Side-chain replacements in an antibody Fv directed at an Acinetobacter LprI-like protein

The target is a lysozyme inhibitor LprI-like N-terminal domain-containing protein from Acinetobacter, possibly a single domain of it, with the sequence: MNNIFSKWLYIWGFVSLSSVATALSATPTLQYSKTYDECTHAAKTGTNKQKCISAEYQRQNQRLKNAEQKLSVTLTANEKKRLLDAQKEWQAIHSFKDNQCNQTAFDDENAPTTSSKKMTGLECDQQFLERVTERAIELEQGKVRAEYYLDP

The starting binder is an antibody Fv: VH: EVQLLESGGGLVQPGGSLRLSCAASGFTESYPSSSWVRQAPGKGLEWVSAIYPSGGSTYYADSVKGRFTISRDNSKNTLYLQMNSLRAEDTAVYYCVKVDRRYTVVDNYATVSWGRGTTVTVSS VL: QSVLTQPPSVSEAPGQRVTIACSGSSSNIGRLSVSWYQQLPGKAPTLLIYYNDERPSGVSDRFSGSKSGTSASLAISGLQSEDEADYYCAALDISSLLVVFGGGTKVTVL

In silico complex, binder last:
Amino acid sequence: MNNIFSKWLYIWGFVSLSSVATALSATPTLQYSKTYDECTHAAKTGTNKQKCISAEYQRQNQRLKNAEQKLSVTLTANEKKRLLDAQKEWQAIHSFKDNQCNQTAFDDENAPTTSSKKMTGLECDQQFLERVTERAIELEQGKVRAEYYLDP
Amino acid sequence: EVQLLESGGGLVQPGGSLRLSCAASGFTESYPSSSWVRQAPGKGLEWVSAIYPSGGSTYYADSVKGRFTISRDNSKNTLYLQMNSLRAEDTAVYYCVKVDRRYTVVDNYATVSWGRGTTVTVSS
Amino acid sequence: QSVLTQPPSVSEAPGQRVTIACSGSSSNIGRLSVSWYQQLPGKAPTLLIYYNDERPSGVSDRFSGSKSGTSASLAISGLQSEDEADYYCAALDISSLLVVFGGGTKVTVL
């Protein structure tokens, strides 16, 4: 009954709801909106799924802006500067990763025909949404990573 | 008390191979971001390669891309650099570099630890 | 050559102040933070400044860092003989996601 496929889908990153790896449910772990979950369950085409992702990105980006503002009002001037610098760095890397993903996905028509290869544009858009949502959660928790001064 | 212990350097002929190792202990993260930096005799520092702690992403300087492979073994807390098709220009001291950090805006505490280096000499 | 540009050497009398410039571009220092490393003769480098102007525990406040535009600067005040070393700036370059170093600056105490 709990066969191999079940376990994979529930690895949980999502399981369980949550916890699952492959699929998805971000509600228990990444906390996407209920509207996003309903949209993606109803979507039957890649284009409709992209619309769901785009709408959720707007919501999560606003969440990120709100988290940044709330954190900033609790900070000293020096801490605000650290926050601003960290956000500039995060944004630069966030944009670079998306550009890199989309260039690779666009070029995949020349790749081997096996599906062992690359991300689609839809998968790139999904990662873009995931990064902004994770960053919003980090800022809501008061965490700001500073790992880029010697490492990518 | 972070400790880095590099090994695997030596004398090798052009076209040969070596594998460098860096054993790490004392870090507060289970596997911090890690990289290799080299210094040719009498020259400055040159970034060689890096590996992310999550996701397994690897990065290489253009001068070594296609010839060098960075990897890690999390169960041994060890970083590796496989060097193939070695050239005279690869002659250098190779340093293992690891970042140990704590994260908040208030407590943005980072240390960068360097090993003492292992020497690679590529010579006919 | 090195992506970040530093003067090859600077010198000054004991007790004086030296500064070391590090020039980069909008794809590295202009967008991302700068770190500085000290390499004493015969030793491995050690972290001196991170995040543009932060000092790790144990680093003297005679060392200070700053950044403006696409350039960074390290200052050493109250110069002492044990400050004779090579100093390197470093930053991530966003166009490649590689770390880039300056060519190094040798500090001599006269």
């Amino acid at each position: 009954m709990n066969n191999i496929f079940s376990k994979w889908l529930y690895i949980w990153g999502f399981v369980s709801l949550s916890s699952v790896a492959t699929a998805l449910s971000a509600t228990p772990t990444l906390q996407y909106s209920k509207t996003y979950d309903e949209c993606t369950h109803a979507a039957k085409t890649g284009t409709n799924k992209q619309k769901c992702i785009s709408a959720e990105y707007q919501r999560q980006n606003q969440r990120l802006k709100n988290a940044e503002q709330k954190l900033s009002v609790t900070l000293t001037a020096n801490e605000k500067k650290r926050l601003l610098d960290a956000q500039k760095e995060w944004q630069a890397i966030h944009s670079f990763k998306d550009n890199q993903c989309n260039q690779t996905a666009f070029d995949d028509e020349n790749a081997p025909t096996t599906s062992s290869k690359k991300m689609t544009g839809l998968e790139c858009d999904q990662q873009f949404l995931e990064r902004v949502t994770e960053r919003a959660i980090e800022l809501e928790q008061g965490k700001v990573r500073a790992e880029y001064y010697l490492d990518p | 008390e972070v400790q880095l212990l590099e090994s695997g350097g030596g004398l090798v002929q052009p076209g040969g191979s070596l594998r460098l190792s860096c054993a790490a202990s004392g870090f507060t993260e289970s596997y911090p971001s890690s990289s290799w930096v080299r210094q040719a005799p009498g020259k400055g520092l040159e970034w060689v390669s890096a590996i992310y702690p999550s996701g397994g992403s690897t990065y290489y300087a253009d001068s070594v891309k296609g010839r060098f492979t960075i990897s890690r073994d999390n169960s041994k807390n060890t970083l590796y650099l496989q060097m193939n098709s070695l050239r005279a220009e690869d002659t250098a001291v190779y340093y293992c570099v690891k970042v140990d950090r704590r994260y908040t805006v208030v407590d943005n505490y980072a240390t960068v630890s360097w090993g003492r280096g292992t020497t690679v000499t590529v010579s006919s | 050559q090195s992506v970040l540009t530093q003067p090859p050497s600077v010198s000054e009398a004991p007790g004086q102040r030296v500064t070391i410039a590090c020039s980069g571009s909008s794809s590295n220092i202009g967008r991302l933070s700068v770190s500085w490393y000290q390499q004493l003769p015969g030793k491995a480098p050690t972290l001196l400044i991170y995040y543009n102007d932060e000092r790790p525990s144990g680093v003297s406040d005679r060392f200070s860092g700053s950044k403006s535009g696409t350039s960074a600067s390290l200052a050493i005040s109250g110069l002492q003989s044990e400050d004779e070393a090579d100093y390197y700036c470093a930053a991530l370059d966003i166009s490649s996601l590689l770390v880039v170093f300056g060519g190094g600056t040798k500090v001599t105490v006269l």

The site combines a largely helical stretch of the target, from L71 to K97, with the loop from G142 to P152, and mixes hydrophobic and charged side chains. Residues are numbered sequentially along each chain. All structures and effects here come from computational prediction, with nothing measured in a laboratory. Each step is compared with the working design, the best obtained up to that point.

The first step is light-chain I94W in CDR-L3. The starting design has no reliable modelled pose, so the isoleucine has no assignable partners. The resulting Fv is predicted to be a looser binder, and the replacement is dropped. Its pose is also uncertain, leaving no contacts to explain the loss.

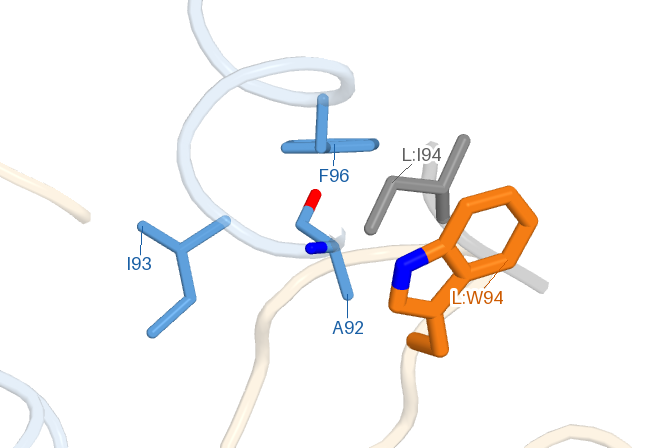
Light-chain I94W with target A92, I93 and F96; in the close-ups, old side chains are gray, new ones orange and target residues blue. Dashes in these pictures mark polar contacts in a single prediction; the description keeps to bonds found in a majority of the models.

The second step combines heavy-chain S33T, S34F and S35A in CDR-H1 with light-chain framework Y50H, again at positions without known partners. Predicted binding comes out about equal to that of the working design, which is retained. The pose remains unresolved, so little can be learned about any one position.

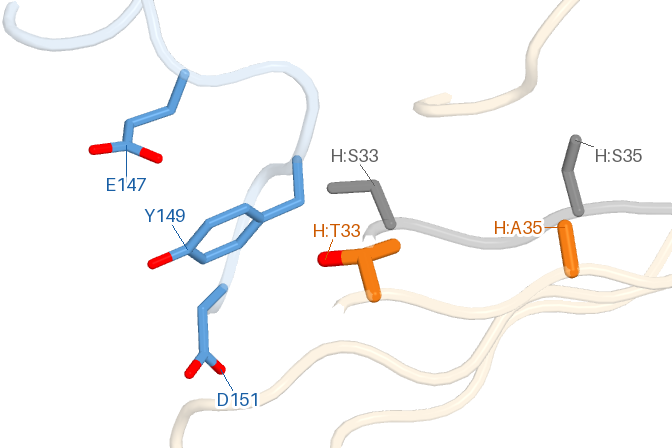
Heavy-chain S33T and S35A with target E147, Y149 and D151.

The third step makes heavy-chain Y52W, R101H and T111A together with light-chain S95W. None of the old residues can be placed against the target. The computed verdict is reduced binding, and the set is discarded. With the placement still unreliable, the cause cannot be traced.

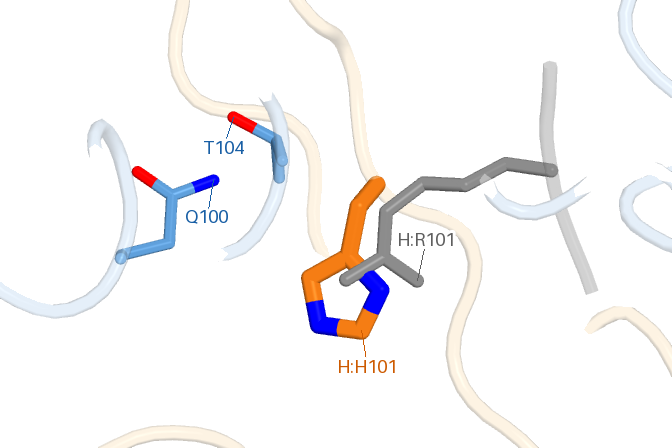
Heavy-chain R101H with target Q100 and T104, the old binder superimposed on the new pose.

The fourth step puts two charges into CDR-H3 through heavy-chain T104D and V106R, where the old residues likewise have no defined contacts. The pair strengthens the predicted interaction and enters the working design. A credible pose now appears: R106 hydrogen-bonds to target T74 and lies against L75 and E79, while D104 grazes target G142. Arginine plausibly suits this spot because its long stem can cover a leucine while its charged tip reaches polar neighbours, although the two replacements cannot be separated.

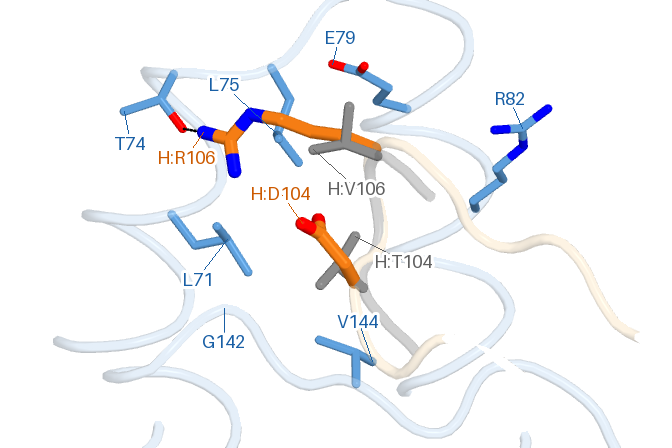
Heavy-chain V106R and T104D with target T74, L75, E79 and G142.

The fifth step is heavy-chain V97I, at the base of CDR-H3, where valine rests against target L150. The modelled affinity does not appreciably move, and valine stays. Isoleucine meets the same leucine, and added contacts elsewhere with target E147, Y149 and D151 bring no evident benefit. Either branched side chain seems adequate here.

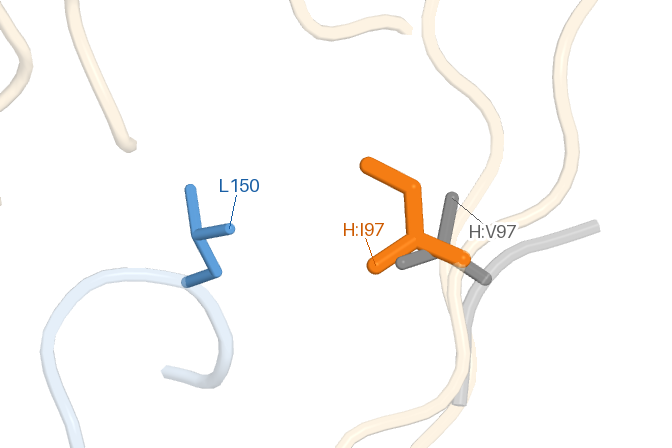
Heavy-chain V97I with target L150.

The sixth step, heavy-chain Y109T, replaces a CDR-H3 tyrosine that has no persistent contact with the target. The product is predicted to be a tighter binder and becomes the working design. Threonine makes no lasting contact either, but heavy-chain Y52, V99 and D104 now meet target D151, L150 and K143 respectively, while heavy-chain R106 leaves E79. The effect is probably indirect, with the smaller residue letting the loop settle differently.

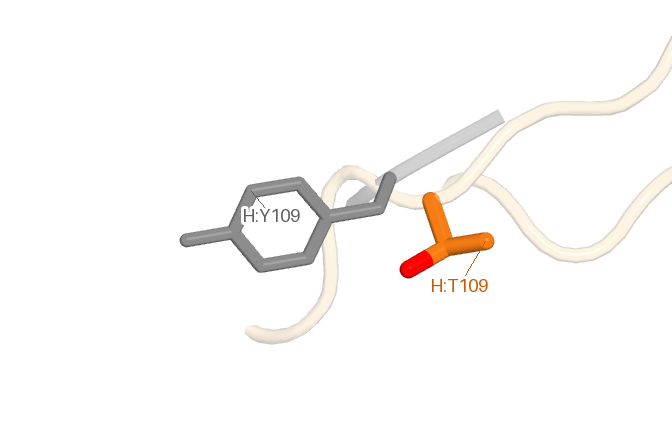
Heavy-chain Y109T, with no target residue near enough to be drawn.

The seventh step pairs heavy-chain S35R and R106N. The serine only brushes target L150, whereas the arginine hydrogen-bonds to target T74 and covers L75. Binding comes out weaker in the prediction, so neither is kept. The pose shifts, with R35 just reaching target L150 and D151, and N106 only skimming E79 and R82. Asparagine may be too short to replace the arginine, though a bulky charge beside L150 could also be responsible.

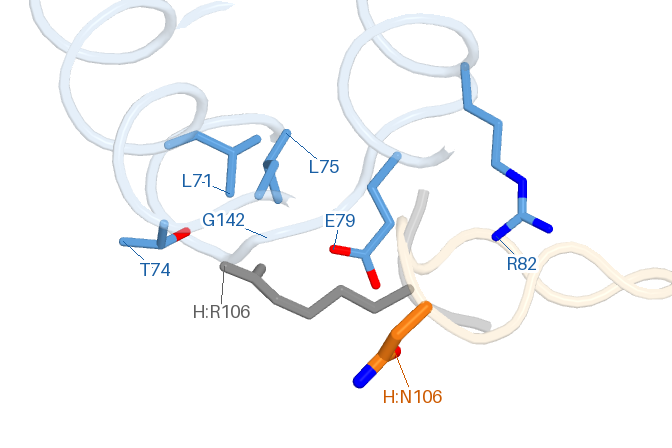
Heavy-chain R106N with target T74, L75, E79 and R82.

The eighth step combines heavy-chain V105M with light-chain S35N. The valine sits among target L75, R82, L83 and V144, its backbone hydrogen-bonded to R82, and the serine lies against target Y149. The predicted verdict is reduced binding, and both are set aside. The new residues preserve these contacts, and methionine adds target E79, but the pose moves and heavy-chain V99 and D104 lose L150 and K143. Either larger side chain may displace the Fv from a better fit.

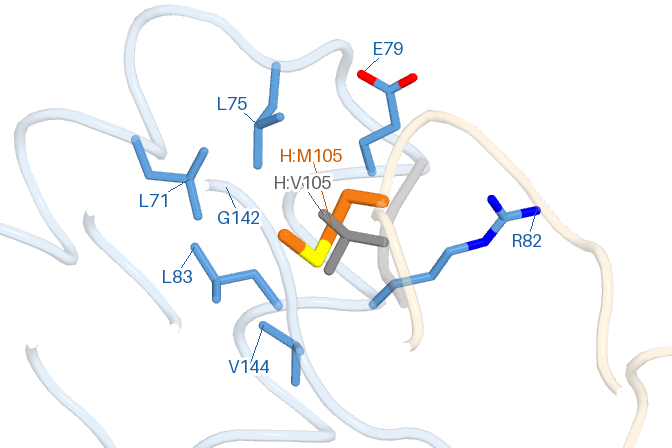
Heavy-chain V105M with target L75, E79, R82, L83 and V144.

The ninth step makes heavy-chain P53F and R101T. The CDR-H2 proline is at the margin of target D151, and the arginine has no consistent partner at this stage. The pair leaves the computed strength of the interaction essentially alone and is not adopted. In a shifted pose, F53 remains marginal and T101 rests on target E147. Gains and losses elsewhere may simply cancel.

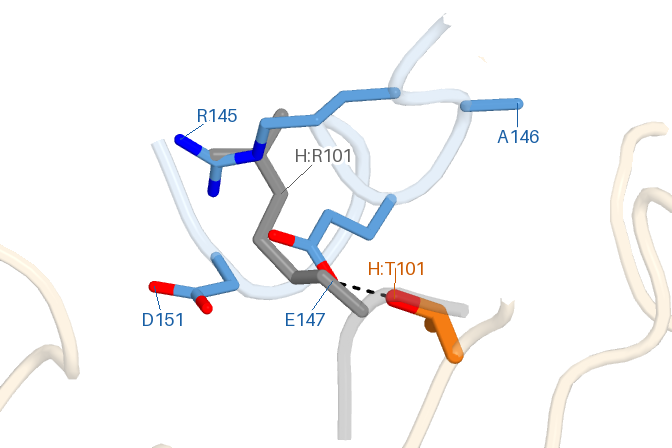
Heavy-chain R101T with target R145, E147 and D151.

The tenth step joins heavy-chain R102K to light-chain L32F in CDR-L1. The arginine grazes target R145, and the leucine lies against target E89. Predicted affinity moves upward, and both are carried forward. F32 extends to target I93 while keeping E89, and K102 has no stable contact. Heavy-chain Y52 gains a hydrogen bond to the target P152 backbone, though light-chain Y51 loses one to A86. Broader hydrophobic coverage of the helix is a reasonable explanation, but relief of repulsion near R145 may contribute.

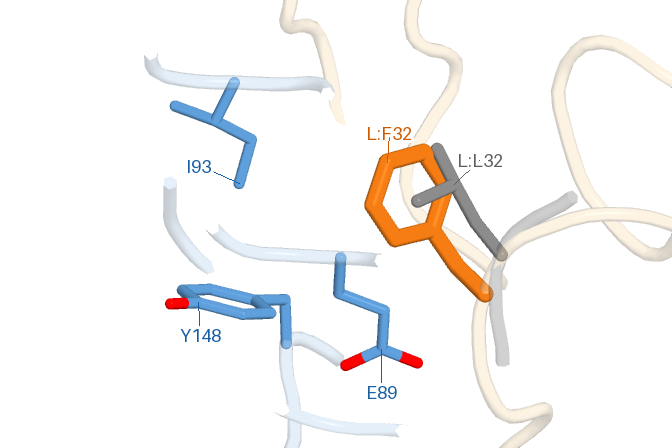
Light-chain L32F with target E89, I93 and Y148.

The eleventh step tests heavy-chain R101E with light-chain S95D. In the working design, R101 now forms salt bridges with target E147 and D151, despite lying near the like charge of R145, and S95 brushes target F96. The variant is modelled as a looser binder and is rejected. As the pose shifts, the salt bridges give way to a hydrogen bond from E101 to the target E147 backbone, and heavy-chain Y52 loses its bond to P152. D95 stays peripheral. Placing an acid beside two target acids is a likely, though unisolated, cause.

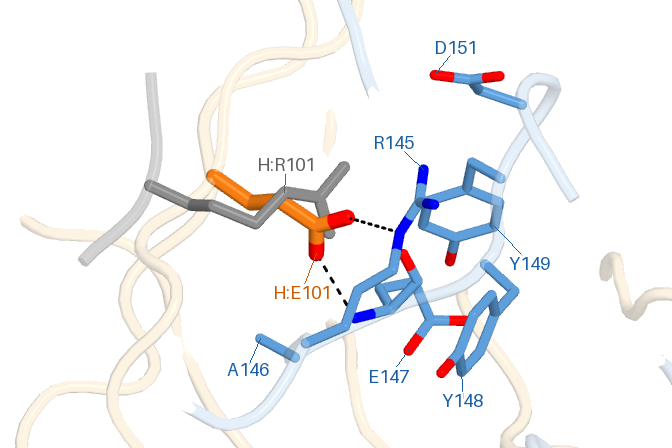
Heavy-chain R101E with target R145, E147 and D151.

The twelfth step is heavy-chain R101G with N108D, removing the same salt-bridging arginine and an asparagine that leans on target R82. Expected binding comes out about equal, and the working design stands. The pose shifts, G101 has no regular partner, and D108 forms a salt bridge with target R82. The new charge pair may offset those lost, or the arginine may contribute less than its contacts suggest.

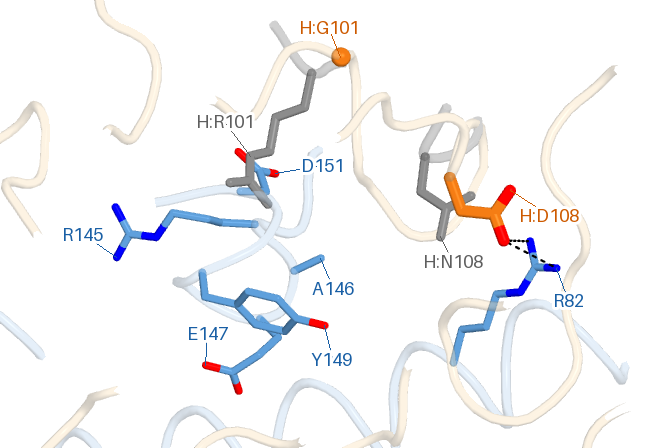
Heavy-chain R101G and N108D with target R82, R145, E147 and D151.

The thirteenth step is light-chain L97V in CDR-L3, where leucine nestles against target I93, F96 and K97. The computed verdict is greatly reduced binding, and leucine is retained. Valine reaches only F96, and the pose moves. Since nothing else is replaced, the result suggests that leucine's extra length is needed to span this hydrophobic face of the helix.

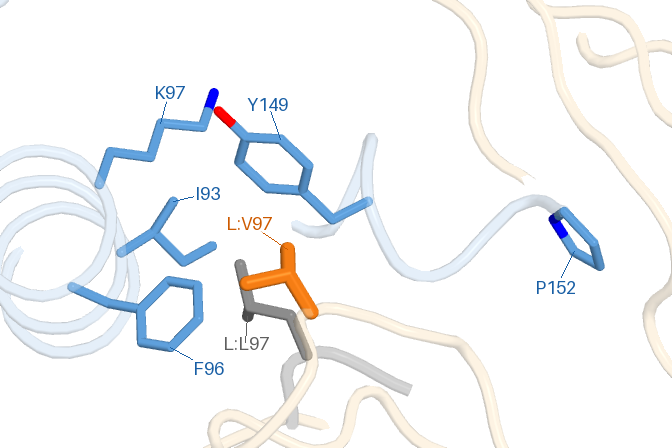
Light-chain L97V with target I93, F96 and K97.

The fourteenth step combines heavy-chain D100Y and V105I with light-chain S33G and S96T. D100 has no sustained contact, and V105 now rests on target L75 and L83. S33 skims target E89, E147 and Y148, and S96 skims F96. The set strengthens the predicted interaction and is adopted. I105 adds target R82, while Y100 has no steady partner and G33 and T96 remain peripheral. Elsewhere, heavy-chain A50, R101 and A110 pick up packing with target D151, E147 and Y149 respectively. Isoleucine may fill its hollow better while staying more compact than methionine, but no single replacement can be credited.

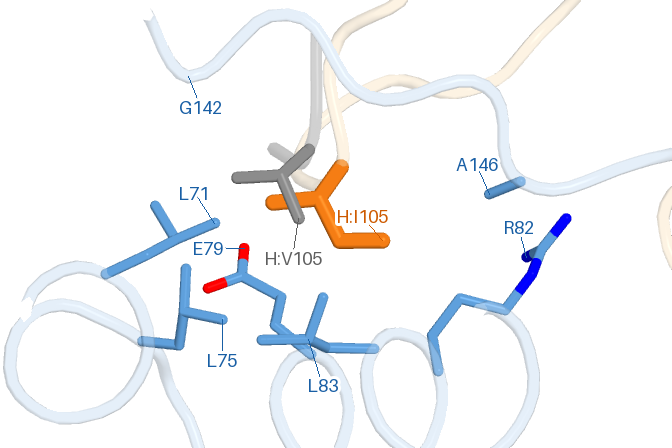
Heavy-chain V105I with target L75, R82 and L83.

This design is the best overall, with a confidently modelled interface and far better predicted binding than the start. It carries heavy-chain D100Y, R102K, T104D, V105I, V106R and Y109T, and light-chain L32F, S33G and S96T: VH: EVQLLESGGGLVQPGGSLRLSCAASGFTESYPSSSWVRQAPGKGLEWVSAIYPSGGSTYYADSVKGRFTISRDNSKNTLYLQMNSLRAEDTAVYYCVKVYRKYDIRDNTATVSWGRGTTVTVSS VL: QSVLTQPPSVSEAPGQRVTIACSGSSSNIGRFGVSWYQQLPGKAPTLLIYYNDERPSGVSDRFSGSKSGTSASLAISGLQSEDEADYYCAALDISTLLVVFGGGTKVTVL

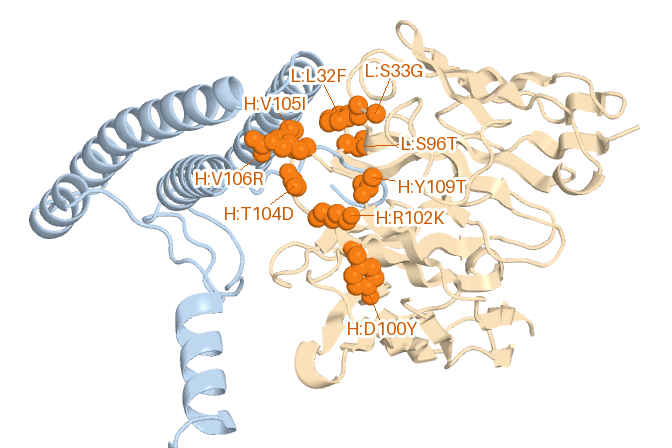
The final complex, with the target pale blue, the binder pale orange and side chains that differ from the start as orange spheres.

The predictions favor hydrophobic coverage of three parts of this target. The helical face around target I93 and F96 takes light-chain F32, I94 and L97, with the clearest evidence for leucine at 97. The patch at target L75 and L83 takes a branched residue at heavy-chain 105, flanked by an arginine at 106 that reaches target T74. Target Y149 and L150 are enclosed by aliphatic and aromatic residues, including heavy-chain V97 and V99 and light-chain Y37, Y50 and F101, although most of these are not tested individually. Polar contacts complete the interface: heavy-chain Y52 bonds to the target P152 backbone, and heavy-chain R101, apparently replaceable, pairs with target E147 and D151. Away from the surface, threonine is favored over tyrosine at heavy-chain 109.

Above all, the predictions argue against shortening light-chain L97. More tentatively, since each is tried only in combination, they disfavor glutamate at heavy-chain 101, methionine at 105 and asparagine at 106.